The target is a toxin-antitoxin system YwqK family antitoxin from Cystobacterineae.

Target sequence: MSSFETGVKQSEGEYRGGLKQGLWTLYYEEGQKNREELHSAGSREVKWSAWRSDGTKWAEGTLLGHRAQGLYSEWHPNGVLAVQGHYENGGKTGEWKYWSVEGKASDAPQGDFARD

Starting nanobody, numbered sequentially along the chain: QVQLVESGGGLVQPGGSLRLSCAASGSIISLEPMGWYRQAPGKQRELVAHISSGGSTNYADSVKGRFTISRDNAKNTVYLQMNSLKPEDTAVYYCNETDPLRLIFKDRGFPGYDSWGQGTQVTVSS

Folding the sequences together gives this model.
């Protein structure tokens, strides 16, 4: 467990042999869940999910060796899927799909969602 | 849990050299992204040097050619070699174990959960 200077829990989870193992939960300073990370013993694969401070789902994906790998998904604050695509060894691969806050599909990123 | 302990700071004359060390415990840092930051009085904390999990290095323009970040995996330690020191380098220097999501998705604004050391003072006398 790690804490902010205020004493509020910053993160919690287990170590085994100096490596994170199992579910790790990370928090905003105000106490809401910000992120979950699933660590596998002996693996450099980390599946993660993130939320905004208001509790809305923000994004999720996988890291392998601290690089983005596999499916990446991101949602607008209203819960509508915003971005989805795949990473390979930290680089975007294959088709990337984008949607407006109204759920309208696009061939290209909209507004600030265009940034990687 | 994770503890980062800096050492090697001190008082030095302009043109001198110092080597900072950051020893880690509670975490194996051999493949972790690591950095050195500094904060002078009245200024924001700024990145000085960073070493990625893959070994790539990055430096602030103000220190390029003078400072070198490195790590020793056997000692679980990160170093900052500081040469040709200037009064403008006077600051508290902090070791940092960097949250990979903050780095990878920096443009998305995810909050970072970096680990920080307590800092070590470097003073370059004018």
């Amino acid at each position: 467990m790690s804490s902010f200077e205020t004493g509020v829990k910053q993160s919690e989870g287990e170590y085994r042999g100096g490596l994170k193992q199992g579910l790790w939960t990370l928090y905003y300073e105000e106490g809401q869940k910000n992120r979950e990370e699933l660590h596998s013993a002996g693996s450099r694969e980390v599946k993660w999910s993130a939320w905004r401070s208001d509790g809305t789902k923000w994004a999720e994906g996988t890291l392998l060796g601290h690089r983005a790998q596999g499916l990446y998904s991101e949602w607008h604050p209203n819960g509508v899927l915003a971005v989805q695509g795949h990473y390979e060894n930290g680089g975007k691969t294959g088709e990337w799909k984008y949607w407006s806050v109204e759920g309208k599909a696009s061939d290209a990123p909209q507004g600030d969602f265009a940034r990687d | 849990q994770v503890q980062l302990v800096e050492s090697g700071g001190g008082l030095v004359q302009p043109g001198g050299s110092l080597r900072l060390s950051c020893a880690a415990s509670g975490s194996i840092i051999s493949l972790e992204p690591m950095g050195w930051y500094r904060q002078a009085p009245g200024k924001q904390r700024e990145l000085v040097a960073h070493i990625s999990s893959g070994g790539s290095t990055n430096y602030a323009d103000s220190v390029k050619g003078r400072f070198t970040i490195s790590r020793d995996n056997a000692k679980n330690t990160v170093y900052l070699q500081m040469n040709s020191l200037k009064p403008e380098d006077t600051a508290v220097y902090y070791c940092n174990e960097t949250d990979p999501l903050r780095l990878i998705f920096k443009d998305r604004g995810f909050p970072g959960y970096d680990s920080w050391g307590q800092g070590t003072q470097v003073t370059v006398s004018s």

All structures and binding changes here come from computational prediction, not measurement.

## Design 1

Q: In the model, does S53L+R108G tighten or loosen the complex compared with the starting nanobody, the first template?

A: It loosens the modelled complex greatly, and no reliable pose emerges. In the template, Ser53 in CDR2 rests against target His66, while Arg108 in CDR3 forms a salt bridge with target Glu74 and lies against target Phe113. Glycine can do neither job, though the bulkier leucine may also contribute.

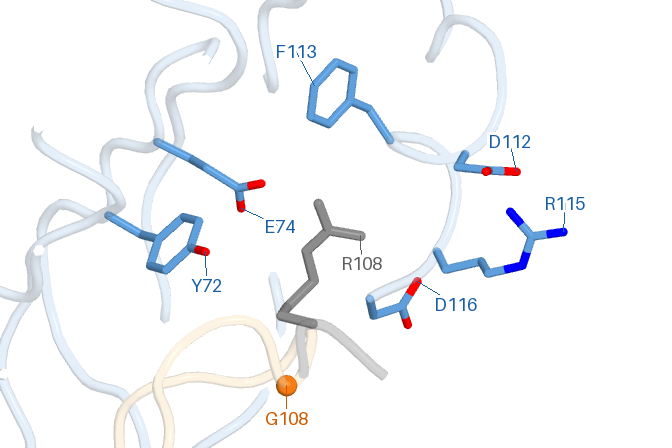
R108G, overlaid on the template's pose near target Glu74 and Phe113, with the old side chain gray, the new one orange and target residues blue. In every panel, a dashed line is a polar contact in that particular model; the text follows the consensus of the predictions, so the two can differ.

## Design 2

Q: Is D99S+F105L predicted to bind more weakly than the template, or more strongly?

A: Far more weakly, most likely, and the model cannot place it with confidence. In the template's CDR3, Asp99 pairs with target Arg35, and Phe105 sits among target Trp48, Tyr72 and Tyr87. Losing the charge, the ring or both could explain the result.

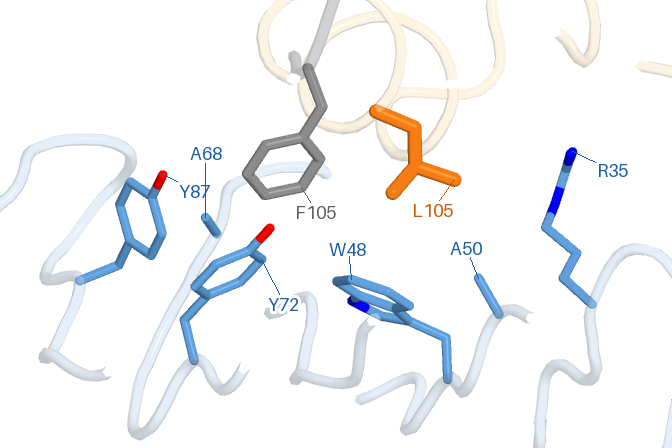
F105L beside target Trp48, Tyr72 and Tyr87.

## Design 3

Q: My budget covers only predicted gains in binding. Does L101I+Y113H qualify?

A: It qualifies; predicted binding goes up. In CDR3, Ile101 keeps leucine's contacts with target Arg35, Trp48 and Leu63. His113 retains tyrosine's hydrogen bond to target Asn34 and its packing on Leu26 and Tyr27, but gives up the bond to the Tyr27 backbone and the packing on Gln10, Asn34 and Arg35. These contacts do not explain the gain. Both swaps enter the template.

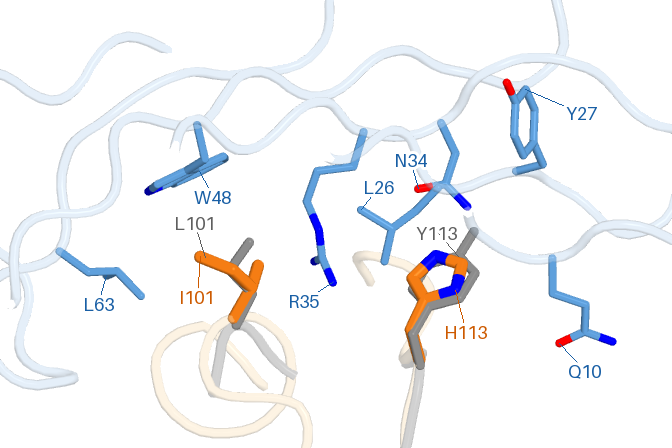
Y113H and L101I with target Leu26, Tyr27, Asn34, Arg35, Trp48 and Leu63.

## Design 4

Q: Does I28L+P100S make the modelled complex tighter or looser?

A: Tighter, by the model's estimate. Leu28 in CDR1 preserves isoleucine's backbone hydrogen bond with target Gly18 and its packing on Gly18 and Leu19. Ser100 in CDR3 still lies against target His66 and adds a hydrogen bond to it, although binder Ile104 loses target Leu63. The new bond may help, but neither swap is tested alone. Both are carried into the template.

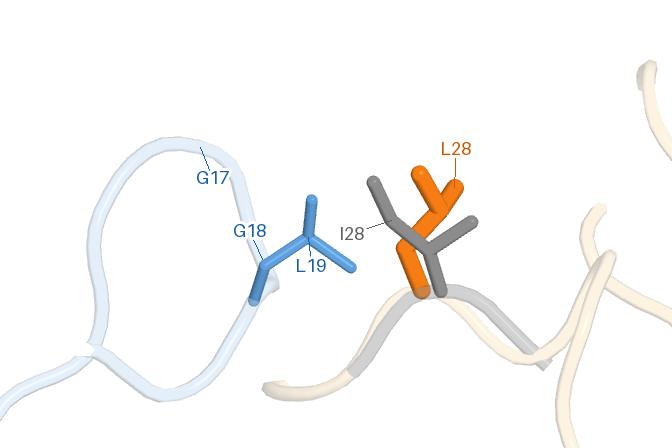
I28L next to target Gly17, Gly18 and Leu19.

## Design 5

Q: Would S100G+F105Y be expected to bind more weakly or more strongly than the template?

A: Much more weakly, the prediction says. Gly100 holds target His66 only through the backbone. Tyr105 leaves phenylalanine's aromatic partners to pack on target Arg35 and Trp58, hydrogen bonding to the arginine. The pose shifts and binder Asp99 loses its salt bridge, which the new contacts apparently cannot offset. The template stays.

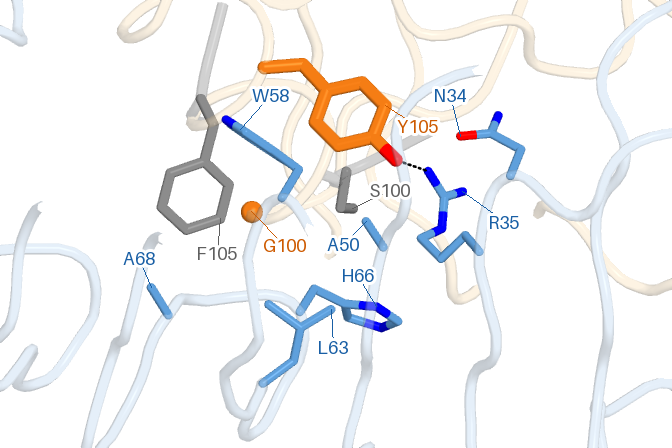
F105Y and S100G with target Arg35, Trp58 and His66.

## Design 6

Q: If only predicted improvements go forward, does G26S+F105L make the cut?

A: No; predicted binding falls sharply. Binder position 26 in CDR1 merely grazes the target, at Tyr15 before and Gly18 after. Leu105 only brushes target Trp58, Ala59 and Tyr72, suggesting that it cannot replace a flat ring among aromatics. The pose moves, and binder Leu28 lets go of target Gly18.

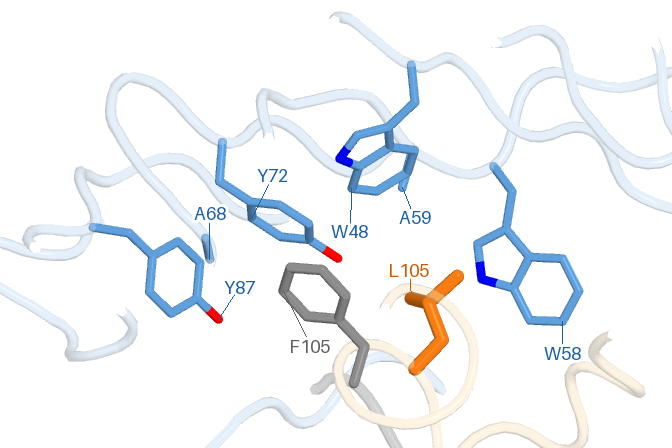
F105L amid target Trp48, Trp58, Ala59, Tyr72 and Tyr87.

## Design 7

Q: Computationally, does G26V+P111Q tighten or loosen the complex?

A: It loosens the computed complex. Val26 packs on target Tyr15, which glycine hardly reaches, but nearby binder Leu28 loses target Gly18. In CDR3, Gln111 keeps proline's contacts with target Tyr28 and Asn34, yet loses Trp58 and a backbone hydrogen bond to Arg35. Proline's rigidity may help position this stretch. Neither swap is kept.

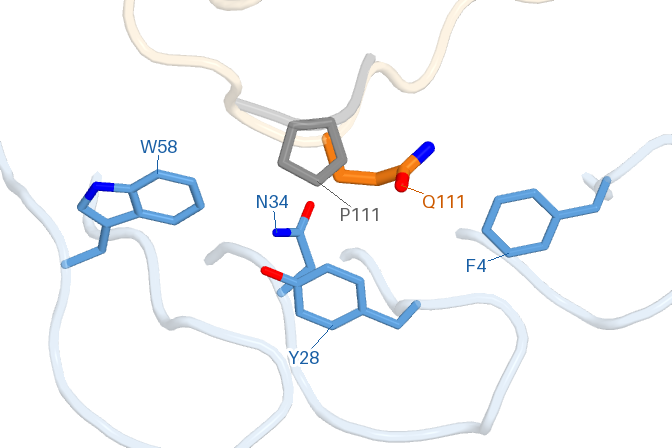
P111Q near target Tyr28, Asn34 and Trp58.

## Design 8

Q: Should R108S+H113L bind more weakly than the template in the prediction, or more strongly?

A: Far more weakly, it appears, with no dependable pose. Serine cannot reproduce Arg108's salt bridge to target Glu74, and a leucine side chain cannot make His113's hydrogen bond to target Asn34. Either loss could matter.

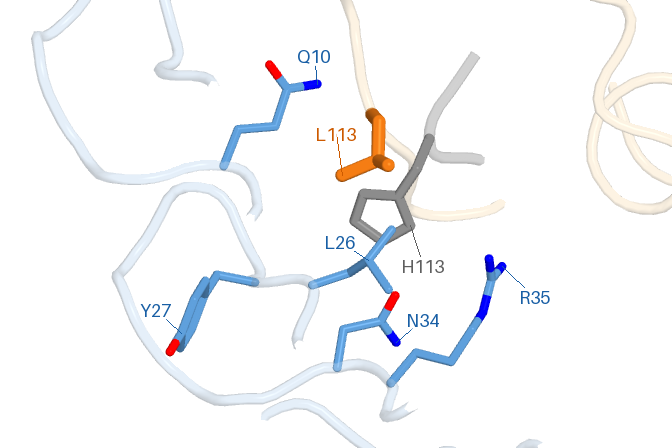
H113L, laid onto the template's pose, by target Leu26, Tyr27 and Asn34.

## Design 9

Q: I can afford only designs predicted to bind better. Is P33A+H113Y one?

A: It is not; predicted binding drops steeply. Pro33 in CDR1 rests on target His66, whereas alanine makes no consistent contact. Tyr113 keeps the bond to target Asn34, regains the one to the Tyr27 backbone and packs on Phe4, Gln10 and Leu26. Binder Ile104 trades target Arg67 for Leu63 and His66. Losing proline's packing may contribute, and the added contacts do not rescue the design.

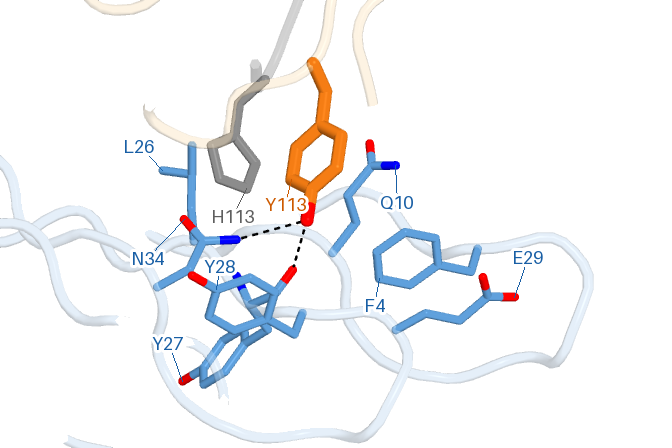
H113Y with target Phe4, Gln10, Leu26, Tyr27 and Asn34.

## Design 10

Q: Does the model show a tighter or a looser complex for P111S+H113L?

A: A much looser one, with no trustworthy predicted pose. The template's Pro111 nestles against target Tyr28, Asn34 and Trp58, and His113 bonds to that same asparagine. Replacing both rings plausibly undermines this end of CDR3.

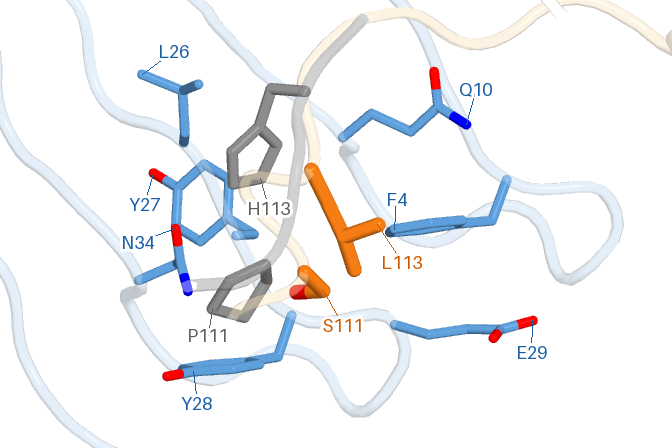
H113L and P111S near target Leu26, Tyr27, Tyr28 and Asn34.

## Design 11

Q: Against the template, is S53H+F105Y a weaker or a stronger predicted binder?

A: A far weaker one, in all likelihood. His53 touches target His66 as serine does. Tyr105 keeps phenylalanine's three aromatic partners and adds target Leu63 and Ala68, but the pose shifts and binder His113 loses its bond to target Asn34. The extra hydroxyl may be awkward to accommodate, though His53 could also be responsible.

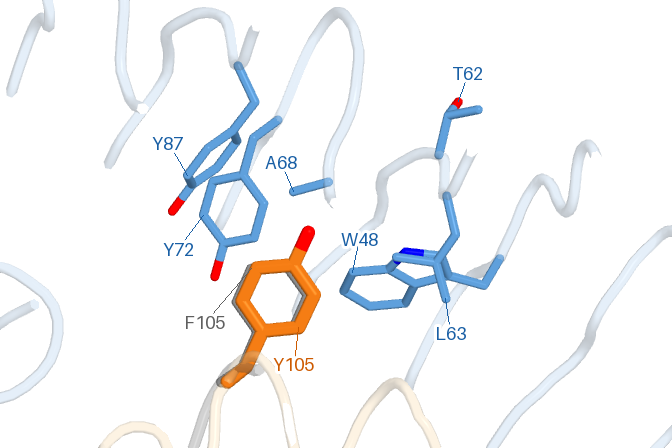
F105Y among target Trp48, Leu63, Ala68, Tyr72 and Tyr87.

## Design 12

Q: With funds only for predicted gains, should I order I101V+D107N?

A: No; computed binding declines greatly. Val101 retains isoleucine's partners, target Arg35, Trp48 and Leu63. Binder position 107 stays peripheral, skimming target Asp112 before and Arg115 and Asp116 after. The pose changes: binder Glu97 gains a salt bridge with target Lys20, while binder Ser53 and Ile104 lose target His66 and Arg67, respectively. The shorter valine may seat the loop differently.

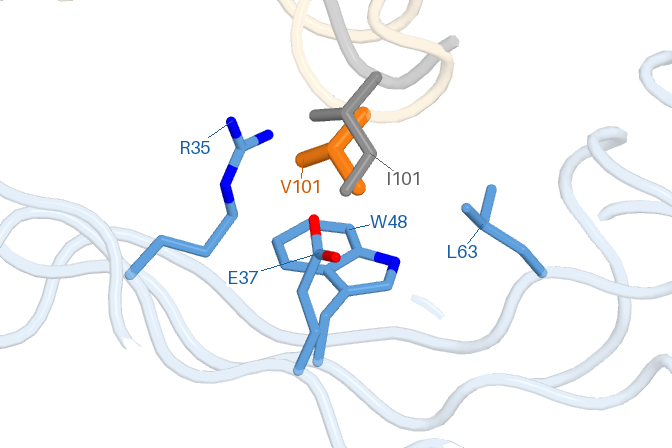
I101V beside target Arg35, Glu37, Trp48 and Leu63.

## Design 13

Q: In the model, is the complex tightened or loosened by P33S+F105H?

A: The modelled complex is loosened. Ser33 scarcely reaches target His66, where proline packs. His105 keeps target Trp48, Tyr72 and Tyr87, though its smaller, more polar ring may suit them less well. Binder Leu28 also loses its backbone bond, and binder Pro111 loses target Trp58. The template stands.

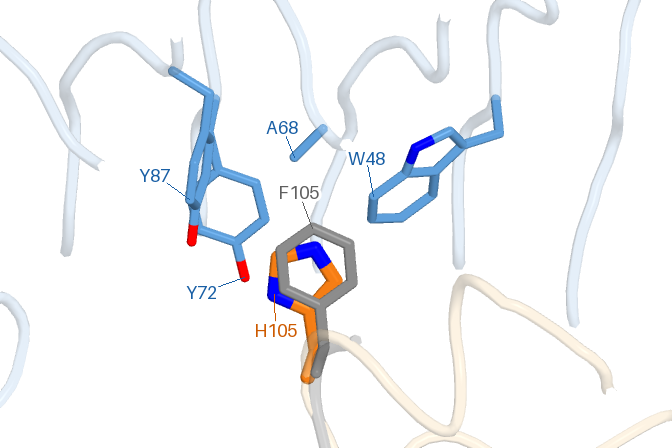
F105H with target Trp48, Tyr72 and Tyr87.

## Design 14

Q: Would the model expect weaker or stronger binding from I101T+R102T?

A: Much weaker, and it finds no convincing pose. The template's Arg102 only grazes target Arg35, whereas Ile101 packs on Arg35, Trp48 and Leu63. A polar hydroxyl in that largely hydrophobic spot is the likelier cause, though the swaps are not separated.

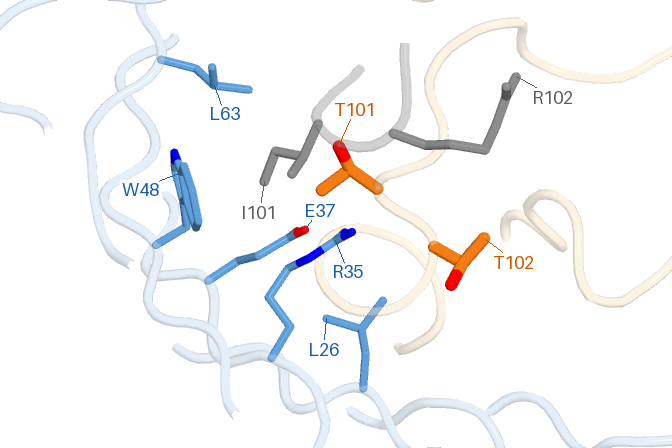
I101T and R102T, superimposed on the template's pose, near target Arg35, Trp48 and Leu63.

## Design 15

Q: Does S100P+R108K earn a place in a budget reserved for predicted improvements?

A: It does not; predicted binding goes far down. Pro100 packs on target Leu63 and His66 but lacks serine's hydrogen bond. Lys108 preserves arginine's contacts with target Glu74 and Phe113, while binder Leu28 and Pro33 each lose some packing. The missing bond may matter, as may arginine's broader, flat tip.

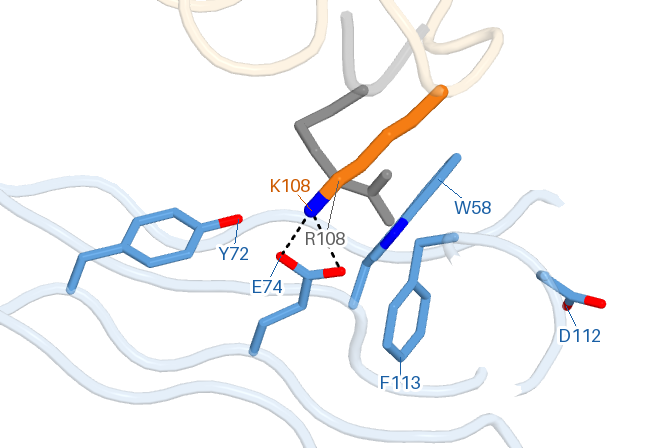
R108K next to target Glu74 and Phe113.

## Design 16

Q: Does E32Y+H113Y give a tighter or a looser computed complex?

A: A far looser one, as computed. Tyr32 in CDR1 packs on target His66, which the template's glutamate hardly touches. Tyr113 keeps histidine's contacts and adds target Phe4, Gln10 and a bond to the Tyr27 backbone. However, binder Leu28 loses target Gly18 and binder Pro111 loses target Trp58, so the larger rings may disturb packing elsewhere.

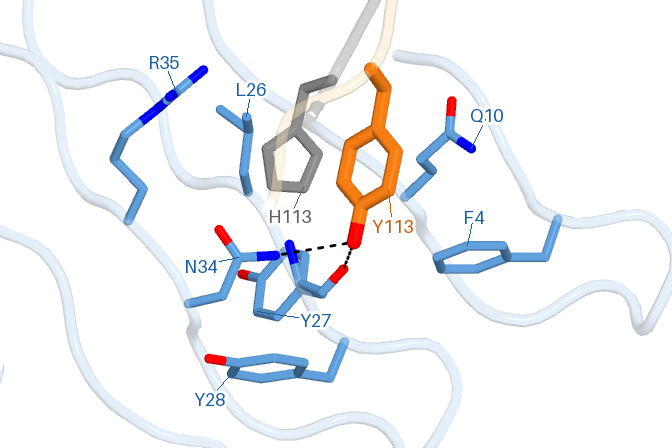
H113Y alongside target Phe4, Gln10, Leu26, Tyr27 and Asn34.

## Design 17

Q: Is predicted binding weaker or stronger than the template's with S100P+R102Y?

A: Far weaker, most likely. Pro100 again exchanges serine's hydrogen bond to target His66 for packing on Leu63. Tyr102, like arginine, just brushes target Arg35. Binder Leu28 and Ser53 lose target Gly18 and His66, respectively. The result is consistent with a useful role for Ser100, without isolating it.

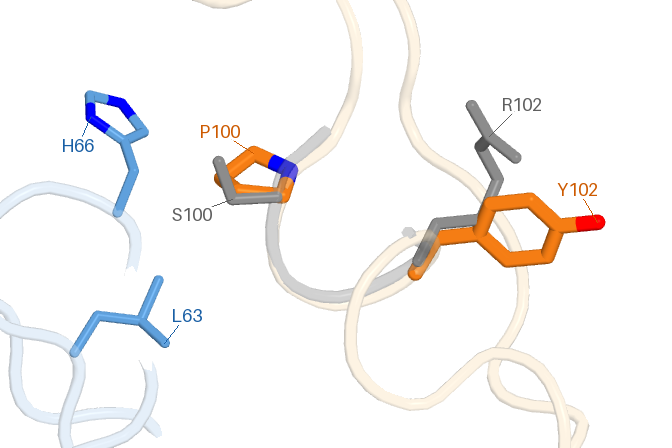
S100P and R102Y with target Leu63 and His66.

## What the predictions favor

The best overall is design 4, carrying I28L+P100S+L101I+Y113H. It has a confidently modelled interface and is predicted to bind far better than the starting nanobody.

Final sequence: QVQLVESGGGLVQPGGSLRLSCAASGSLISLEPMGWYRQAPGKQRELVAHISSGGSTNYADSVKGRFTISRDNAKNTVYLQMNSLKPEDTAVYYCNETDSIRLIFKDRGFPGHDSWGQGTQVTVSS

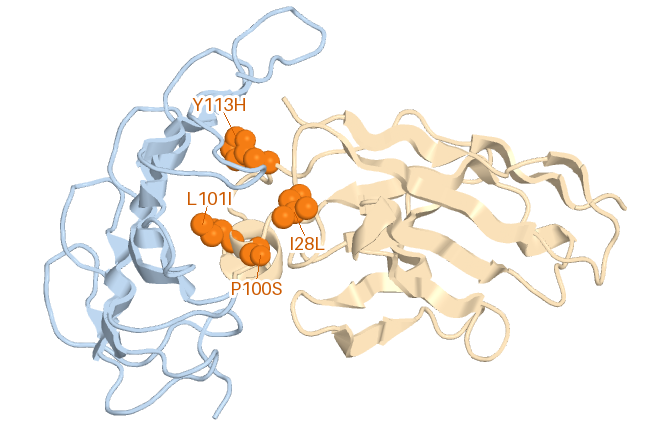
The final complex, with the target pale blue, the binder pale orange and side chains that differ from the start as orange spheres.

Because every design pairs two swaps, preferences at single positions are inferences. CDR3 carries most of the interface. The predictions favor hydrophobic isoleucine at binder position 101 against target Trp48 and Leu63, and phenylalanine at 105 among target Trp48, Tyr72 and Tyr87. The binder's Phe110, never varied, packs on target Trp48, Trp58 and Ala59. Binder Asp99 and Arg108 supply opposite charges to target Arg35 and Glu74, while rigid Pro111 and compact, polar His113 meet the strands around target Tyr27 and Asn34.

At target His66, the predictions favor a small hydrogen-bonding serine at binder position 100, supported by the binder's Pro33 and Ser53. Binder Leu28 adds a backbone bond to target Gly18 and hydrophobic packing on Leu19.

The model argues against removing the salt bridges or replacing Arg108 even with lysine. It also disfavors designs that replace Phe105, shorten Ile101, give up Pro33 or Pro111, or put leucine or tyrosine at binder position 113. Extra contacts at one position are a poor guide when the pose shifts or established contacts disappear elsewhere.